User: The binder covers a patch of bacterial glutamate--tRNA ligase made of helices and adjoining loops, with hydrophobic side chains bordered by charged ones.

Target: MTKGERNGYSVLGDLLPALEAADWTAAALEDLLKGFCEKNALGMGKVAQPLRVAVTGTTVSPAIGETLALLGRDKTLARIQRCLAQR

Starting binder: GPPPPYFLFNPKELYEFLNAAEYYLGYEAEAKGEKMSLKEIRRYYRLAKENYEQAKKHPKVTPDQLEFAYDNMEIWRIYLERKERKAAAAQ

Here is the predicted structure of the unmutated complex.
Amino acid sequence: MTKGERNGYSVLGDLLPALEAADWTAAALEDLLKGFCEKNALGMGKVAQPLRVAVTGTTVSPAIGETLALLGRDKTLARIQRCLAQR
Amino acid sequence: GPPPPYFLFNPKELYEFLNAAEYYLGYEAEAKGEKMSLKEIRRYYRLAKENYEQAKKHPKVTPDQLEFAYDNMEIWRIYLERKERKAAAAQ
Repeated sequence: MTKGERNGYSVLGDLLPALEAADWTAAALEDLLKGFCEKNALGMGKVAQPLRVAVTGTTVSPAIGETLALLGRDKTLARIQRCLAQR
Repeated sequence: GPPPPYFLFNPKELYEFLNAAEYYLGYEAEAKGEKMSLKEIRRYYRLAKENYEQAKKHPKVTPDQLEFAYDNMEIWRIYLERKERKAAAAQ
């Protein structure tokens, strides 16, 4: 049985606790996201795009791990939390 | 195709994108775009810089929009610099 529809808010909400605990390097973030994809049977696009629009406000950025690492932990988490609050 | 990379979603557009499950499914190929050429990366940096310069001049820009535009320009700048350095080292 398929669990209900995934959307960007669902992905962001599930990711937030893991991101709060993460080492903030591009490599660690990429590994975290790959593990999330595997655990949840999601393609990387279904995970990277919600993150990208939340933290950059657009649908195109460099590789998602590099984007998050360059933006920094504090701004990344604040922008994700703001998106979730607008749900 | 996807929206132009040099324009930032307003809050309503961002909300609609995050709710539209099928919308982000169409961008899986762009998530794989981590293999962008240097030419493409240079173009995106140029677009992000132009977007920031226009945002600075816009009479209705919000502080958040300006911060996003600046951060995006800096992200592309540093990413481009790293890619150019790696390409030079591989020669």

How does the binder sit there?

Reply: Its opening loop and helix 1 lie against target Tyr9, Val53 and Gly57, while its helix 4 reaches target Pro62, Leu70, Lys75 and Arg79. All structures and binding outcomes here are computed predictions, not measurements. Each step makes mutations in the best binder so far, the current lead, and is compared with it.

User: The first step is D71E and N72I, in helix 4. Binder Asp71 forms salt bridges with target Lys75 and Arg79, and binder Asn72 hydrogen-bonds to the backbone of target Thr56. What happens?

Reply: Predicted affinity decreases, so both are dropped. Binder Glu71 keeps the salt bridges. Binder Ile72 touches target Thr56, Thr58 and Ser61 but cannot supply the hydrogen bond. That loss may be the cost, though the longer acid could also fit less well.

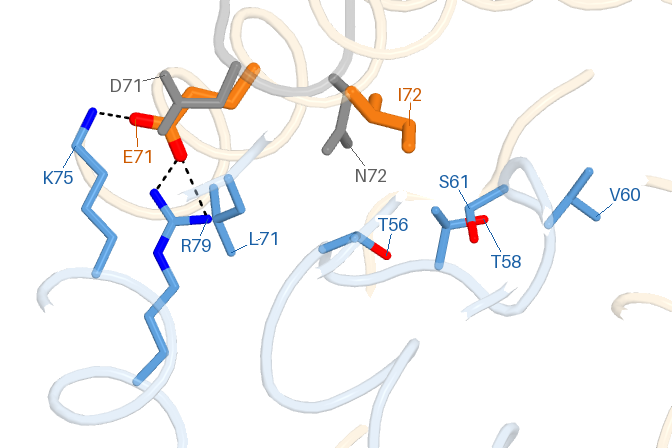
D71E and N72I near target Thr56, Lys75 and Arg79, with old side chains gray, new ones orange and target residues blue. Throughout, dashed lines are the polar contacts of just the one model drawn; some don't hold up in repeat predictions, and the text doesn't count them.

User: What about the loop mutations F9Y and E34R? Binder Phe9 contacts target Val53, Gly57 and Thr59, and binder Glu34 touches target Ala63, near the like-charged target Glu30.

Reply: Predicted affinity holds steady, and neither is kept. Binder Tyr9 retains only target Gly57, without the former backbone hydrogen bond, and binder Arg34 has no stable contact. New packing by binder Tyr23 on target Asn7, Gly8 and Pro50 may compensate.

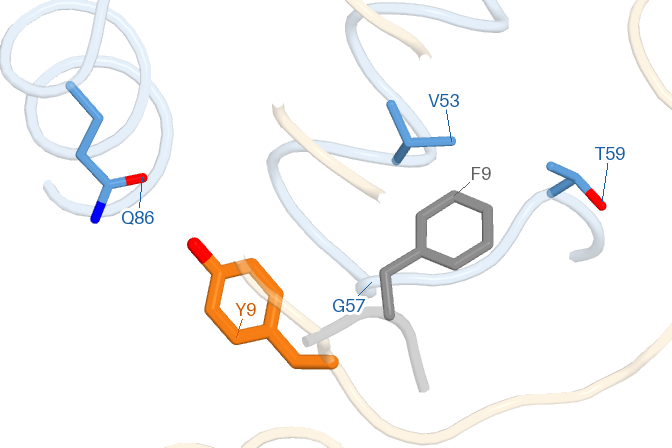
F9Y beside target Val53, Gly57 and Thr59.

User: And E34K with R82W? Binder Glu34 sits near target Glu30, and binder Arg82, in helix 4, pairs with target Glu66.

Reply: The variant is predicted to bind about as well and is set aside. Binder Lys34 grazes target Ala63, while binder Trp82 finds no partner. The lost salt bridge may be dispensable, or offset by removing a repulsion.

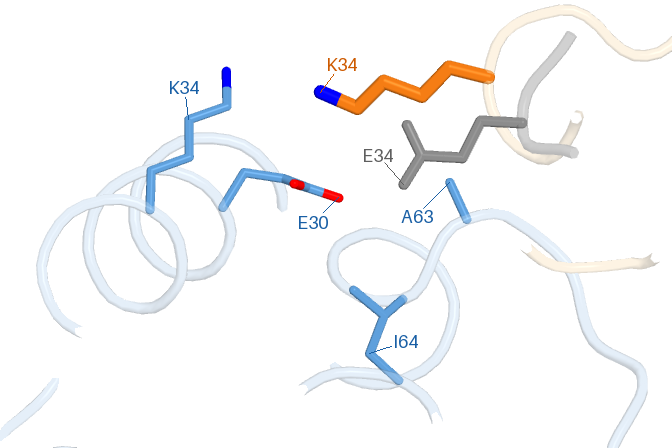
E34K near target Glu30 and Ala63.

User: Next are F17Y and E34P. Binder Phe17, in helix 1, rests on target Gln49, Val53 and Thr59, and binder Glu34 on target Ala63.

Reply: Predicted binding is essentially unchanged, so the current lead stays. Binder Tyr17 keeps the same partners, suggesting room for a hydroxyl, and binder Pro34 makes no lasting contact.

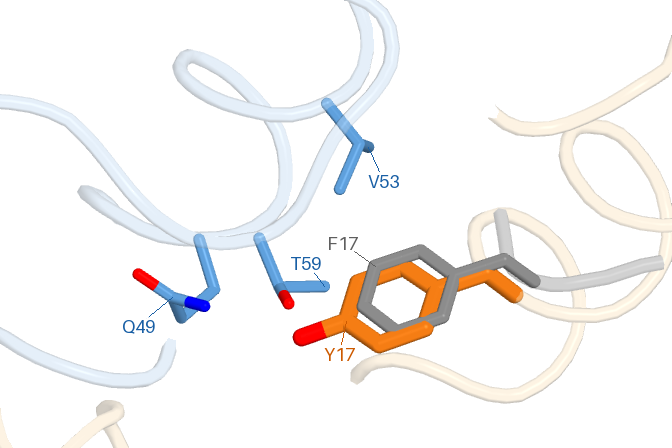
F17Y against target Gln49, Val53 and Thr59.

User: What do L25P and E34R do? Binder Leu25, in a loop, only brushes target Lys46, and binder Glu34 still lies near target Glu30.

Reply: Predicted affinity increases, and this becomes the current lead. Neither new residue holds a steady target contact, so contacts do not readily explain it. Proline may stiffen the loop and arginine may relieve repulsion, although E34R brought no net gain alongside F9Y.

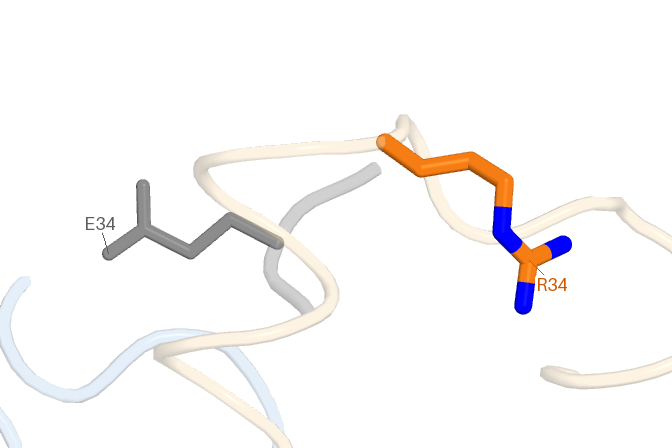
E34R, with the old binder laid onto the new pose and no target residue close enough to draw.

User: How about F9Q and I78W? Binder Phe9 lies on target Val53 and Thr59, with a backbone hydrogen bond to target Gly57. Binder Ile78, in helix 4, meets target Leu70.

Reply: This pair is predicted to bind worse and is discarded. Binder Trp78 still meets target Leu70, but binder Gln9 loses its hold. Since tyrosine was tolerated there, an aromatic ring may matter, though the bulky tryptophan could contribute too.

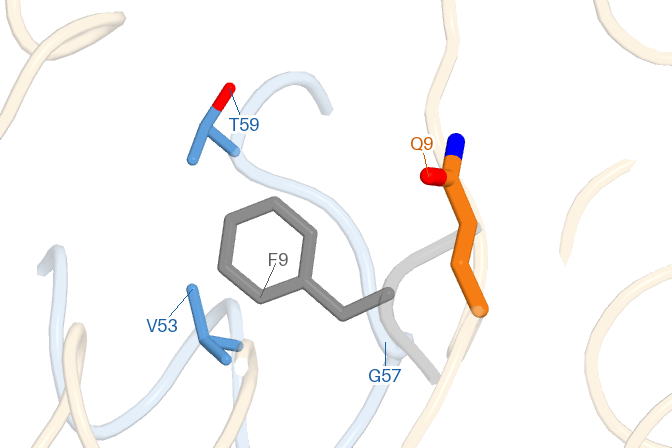
F9Q near target Val53, Gly57 and Thr59.

User: Then come W76Q and Y79F, in helix 4. Binder Trp76 covers target Val60, Ser61 and Pro62, and binder Tyr79 touches target Pro62 and Glu66.

Reply: The current lead stays, because predicted affinity decreases. Binder Phe79 keeps its partners, whereas binder Gln76 reaches only target Pro62. Losing the broad indole ring over this target loop is the likelier cause, despite new contacts elsewhere.

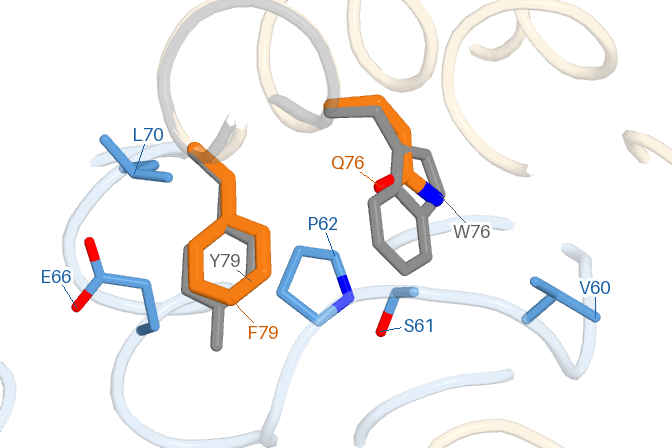
Y79F and W76Q beside target Val60, Ser61, Pro62 and Glu66.

User: What of L18T and I75F? Binder Leu18, in helix 1, nestles among target Gly8, Tyr9, Leu12, Pro50 and Cys83, with backbone hydrogen bonds to Gly8 and Tyr9. Binder Ile75, in helix 4, contacts target Pro62, Leu70 and Leu71.

Reply: The variant is predicted to bind far worse and is dropped. Binder Thr18 touches only target Val53, and binder Phe75 trades target Pro62 for Thr56 and Thr67. The pose shifts, separating binder Leu8 and Phe9 from target Gly57. Underfilling one hydrophobic site and crowding another could both be responsible.

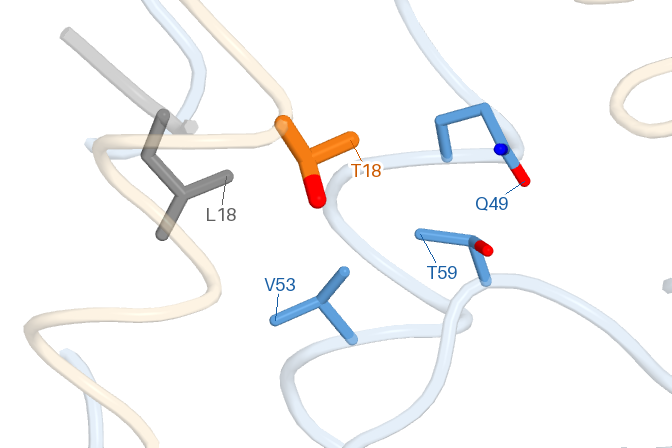
L18T near target Gln49, Val53 and Thr59, with the old binder laid onto the new pose.

User: And F7Y with E28S? Binder Phe7, in the opening loop, makes a backbone hydrogen bond to target Thr58. Binder Glu28, in helix 2, has no regular partner.

Reply: There is no real change in predicted affinity, and neither is kept. Binder Tyr7 preserves the bond, which does not use its side chain, and binder Ser28 stays out of the interface.

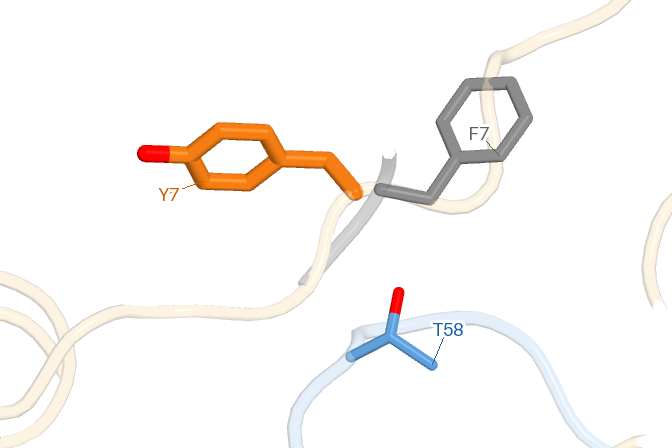
F7Y beside target Thr58.

User: The next step pairs L8Q with I75Y. Binder Leu8, in the opening loop, rests on target Gly57, and binder Ile75 on target Pro62, Leu70 and Leu71.

Reply: Predicted affinity decreases sharply, so both are discarded. Binder Gln8 hardly reaches target Gly57. Binder Tyr75 loses target Leu71 and spreads onto Thr56, Ser61 and Thr67. As with phenylalanine, a ring may fit this site poorly, though the polar glutamine could share the blame.

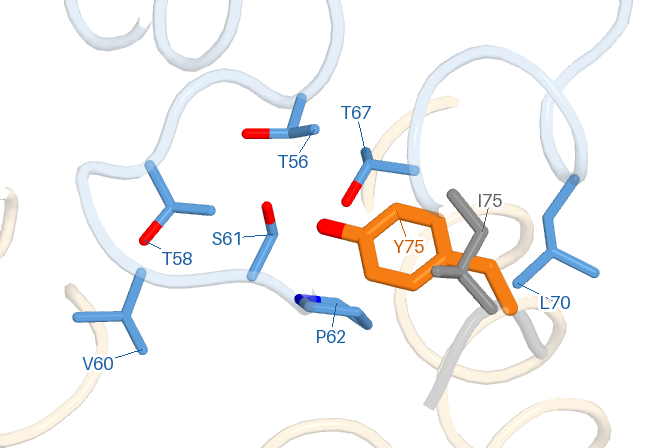
I75Y among target Thr56, Ser61, Pro62, Thr67 and Leu70.

User: What about L18A and P25L? Binder Leu18 fills the site by target Tyr9, Leu12 and Pro50, while binder Pro25 has no steady contact.

Reply: This one is predicted to bind worse and is not kept. Binder Ala18 just grazes target Val53, and binder Leu25 touches target Thr59. As with threonine, the pose shifts and the binder's opening loop loses contacts, suggesting that leucine anchors this region. Undoing the proline may also cost something.

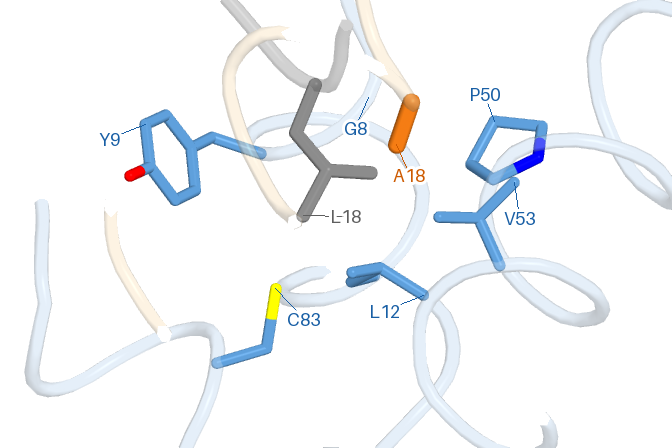
L18A near target Tyr9, Leu12, Pro50 and Val53.

User: And D71H with I75S? Binder Asp71 pairs with target Lys75 and Arg79, next to where binder Ile75 meets target Leu70 and Leu71.

Reply: The variant is predicted to bind far worse, leaving the current lead in place. No reliable pose emerges, so new contacts cannot be described. Removing both a negative charge and a snug hydrophobic side chain plausibly undermines helix 4's grip.

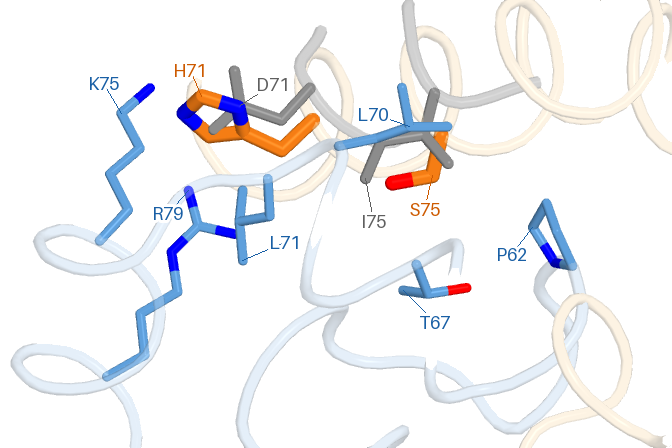
D71H and I75S near target Leu70, Leu71, Lys75 and Arg79, with the variant laid onto the earlier design's pose.

User: How do the loop mutations L8I and Y23Q fare? Binder Leu8 touches target Gly57, and binder Tyr23 touches target Asn7, Gly8, Lys46 and Pro50.

Reply: Predicted affinity stays level, and they are set aside. Binder Ile8 keeps its contact, while binder Gln23 merely skims target Gly45 and Lys46. The tyrosine's packing appears dispensable.

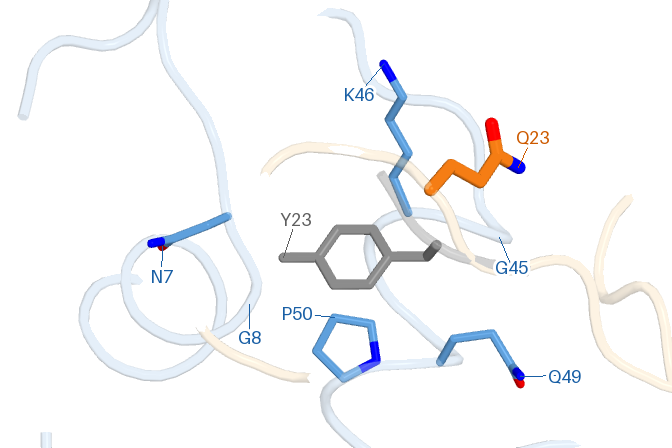
Y23Q near target Asn7, Gly8, Gly45, Lys46 and Pro50.

User: Now A21D and Y44W. Binder Ala21, in a loop, brushes target Arg6, Asn7 and Lys46. Binder Tyr44, in helix 3, rests on target Val60.

Reply: The pair is predicted to bind much the same and is not carried forward. Binder Trp44 still covers target Val60. Binder Asp21 lies against the like-charged target Glu5, perhaps tolerated because this edge is open to water.

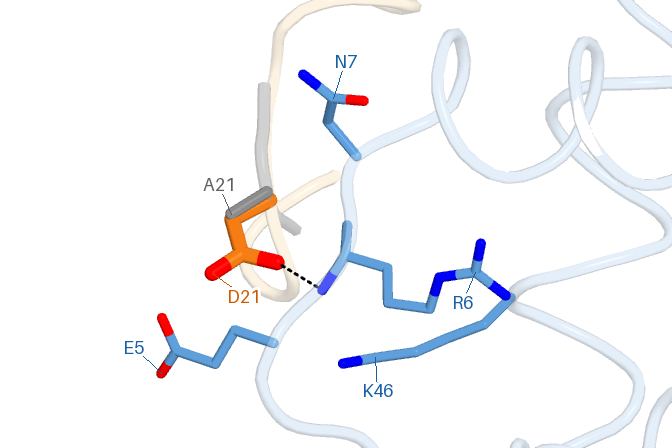
A21D near target Glu5, Arg6, Asn7 and Lys46.

User: What about K32V and D71N? Binder Lys32, in helix 2, has no stable contact, and binder Asp71 bridges to target Lys75 and Arg79.

Reply: Predicted affinity decreases, so neither stays. Binder Val32 makes no contact either. Binder Asn71 keeps a hydrogen bond to target Lys75, but its salt bridges vanish, as does the one between binder Glu67 and target Lys75. Charge probably matters here, and the earlier glutamate result hints that length might too.

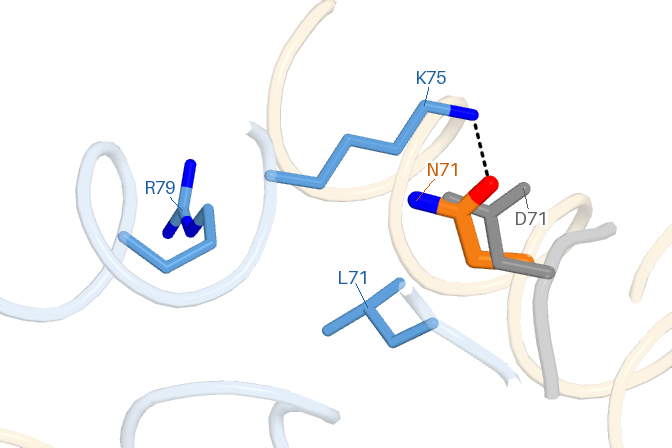
D71N beside target Leu71, Lys75 and Arg79.

User: And F17Y with K32L? Binder Phe17 lies on target Gln49, Val53 and Thr59, while binder Lys32 has no partner.

Reply: It is a tie in predicted affinity, so the current lead remains. Binder Tyr17 hydrogen-bonds to target Gln49, and binder Leu32 reaches target Met44. These additions may be too exposed to add much.

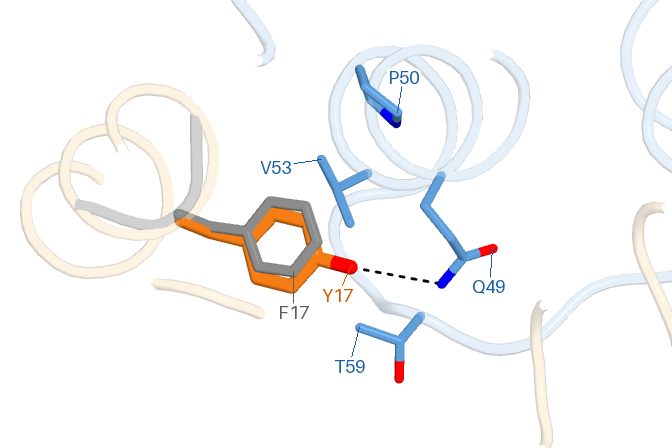
F17Y with target Gln49, Pro50, Val53 and Thr59.

User: What do L14V and I78K do? Binder Leu14, in helix 1, contacts target Val53 and Cys83, and binder Ile78 contacts target Leu70.

Reply: The variant is predicted to bind similarly and is not kept. Binder Val14 retains only target Val53, and binder Lys78 still touches target Leu70, probably through its carbon chain. New contacts from binder Tyr24 and Pro25 to target Gln49 may offset any loss.

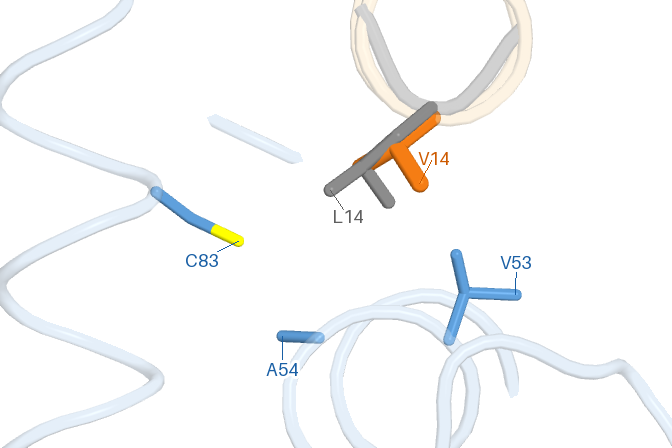
L14V near target Val53, Ala54 and Cys83.

User: And L14V with Y27T? Binder Leu14 again touches target Val53 and Cys83, while binder Tyr27, in a loop, has no lasting contact.

Reply: This variant is predicted to bind better and becomes the current lead. Binder Val14 keeps target Val53, and binder Thr27 settles on target Val60. Binder Tyr15 gains target Arg87, and the backbone of binder Tyr24 hydrogen-bonds to target Gln49. The smaller threonine may let the loop seat better, but neither mutation appears alone, so the credit is shared.

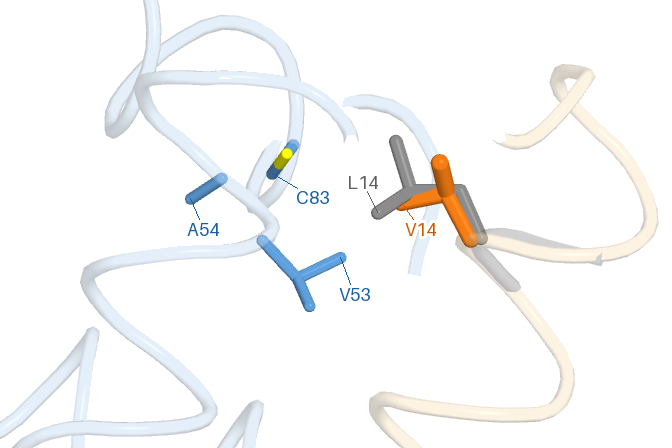
L14V beside target Val53, Ala54 and Cys83.

User: Which design comes out best overall?

Reply: That one, carrying L14V, L25P, Y27T and E34R. It is predicted to bind better than the start, with a confidently modelled interface.

Final binder: GPPPPYFLFNPKEVYEFLNAAEYYPGTEAEAKGRKMSLKEIRRYYRLAKENYEQAKKHPKVTPDQLEFAYDNMEIWRIYLERKERKAAAAQ

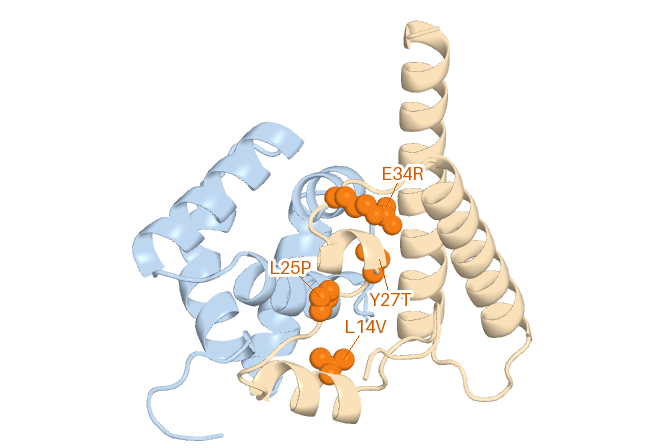
The final complex, with the target pale blue, the binder pale orange and side chains that differ from the start as orange spheres.

User: So what does this target want from a binder?

Reply: The predictions favor two well-fitted hydrophobic anchors: binder Leu18 in the site around target Tyr9, Leu12 and Pro50, and binder Ile75 against target Pro62, Leu70 and Leu71. Around them, they favor an aromatic at binder position 9 near target Gly57, binder Trp76 over target Val60 to Pro62, binder Asp71 facing target Lys75 and Arg79, and binder Asn72 bonding to the backbone of target Thr56. Binder Phe68 also packs broadly, from target Val55 to Arg82, but is never varied.

The predicted gains come with loop mutations away from the anchors, and binder positions 17 and 44 accept other aromatics. Because mutations come in pairs, each assignment is an inference. Still, the predictions argue against shrinking binder Leu18, giving binder position 75 a ring or a small polar group, neutralizing binder Asp71, or replacing binder Phe9 or Trp76 with glutamine.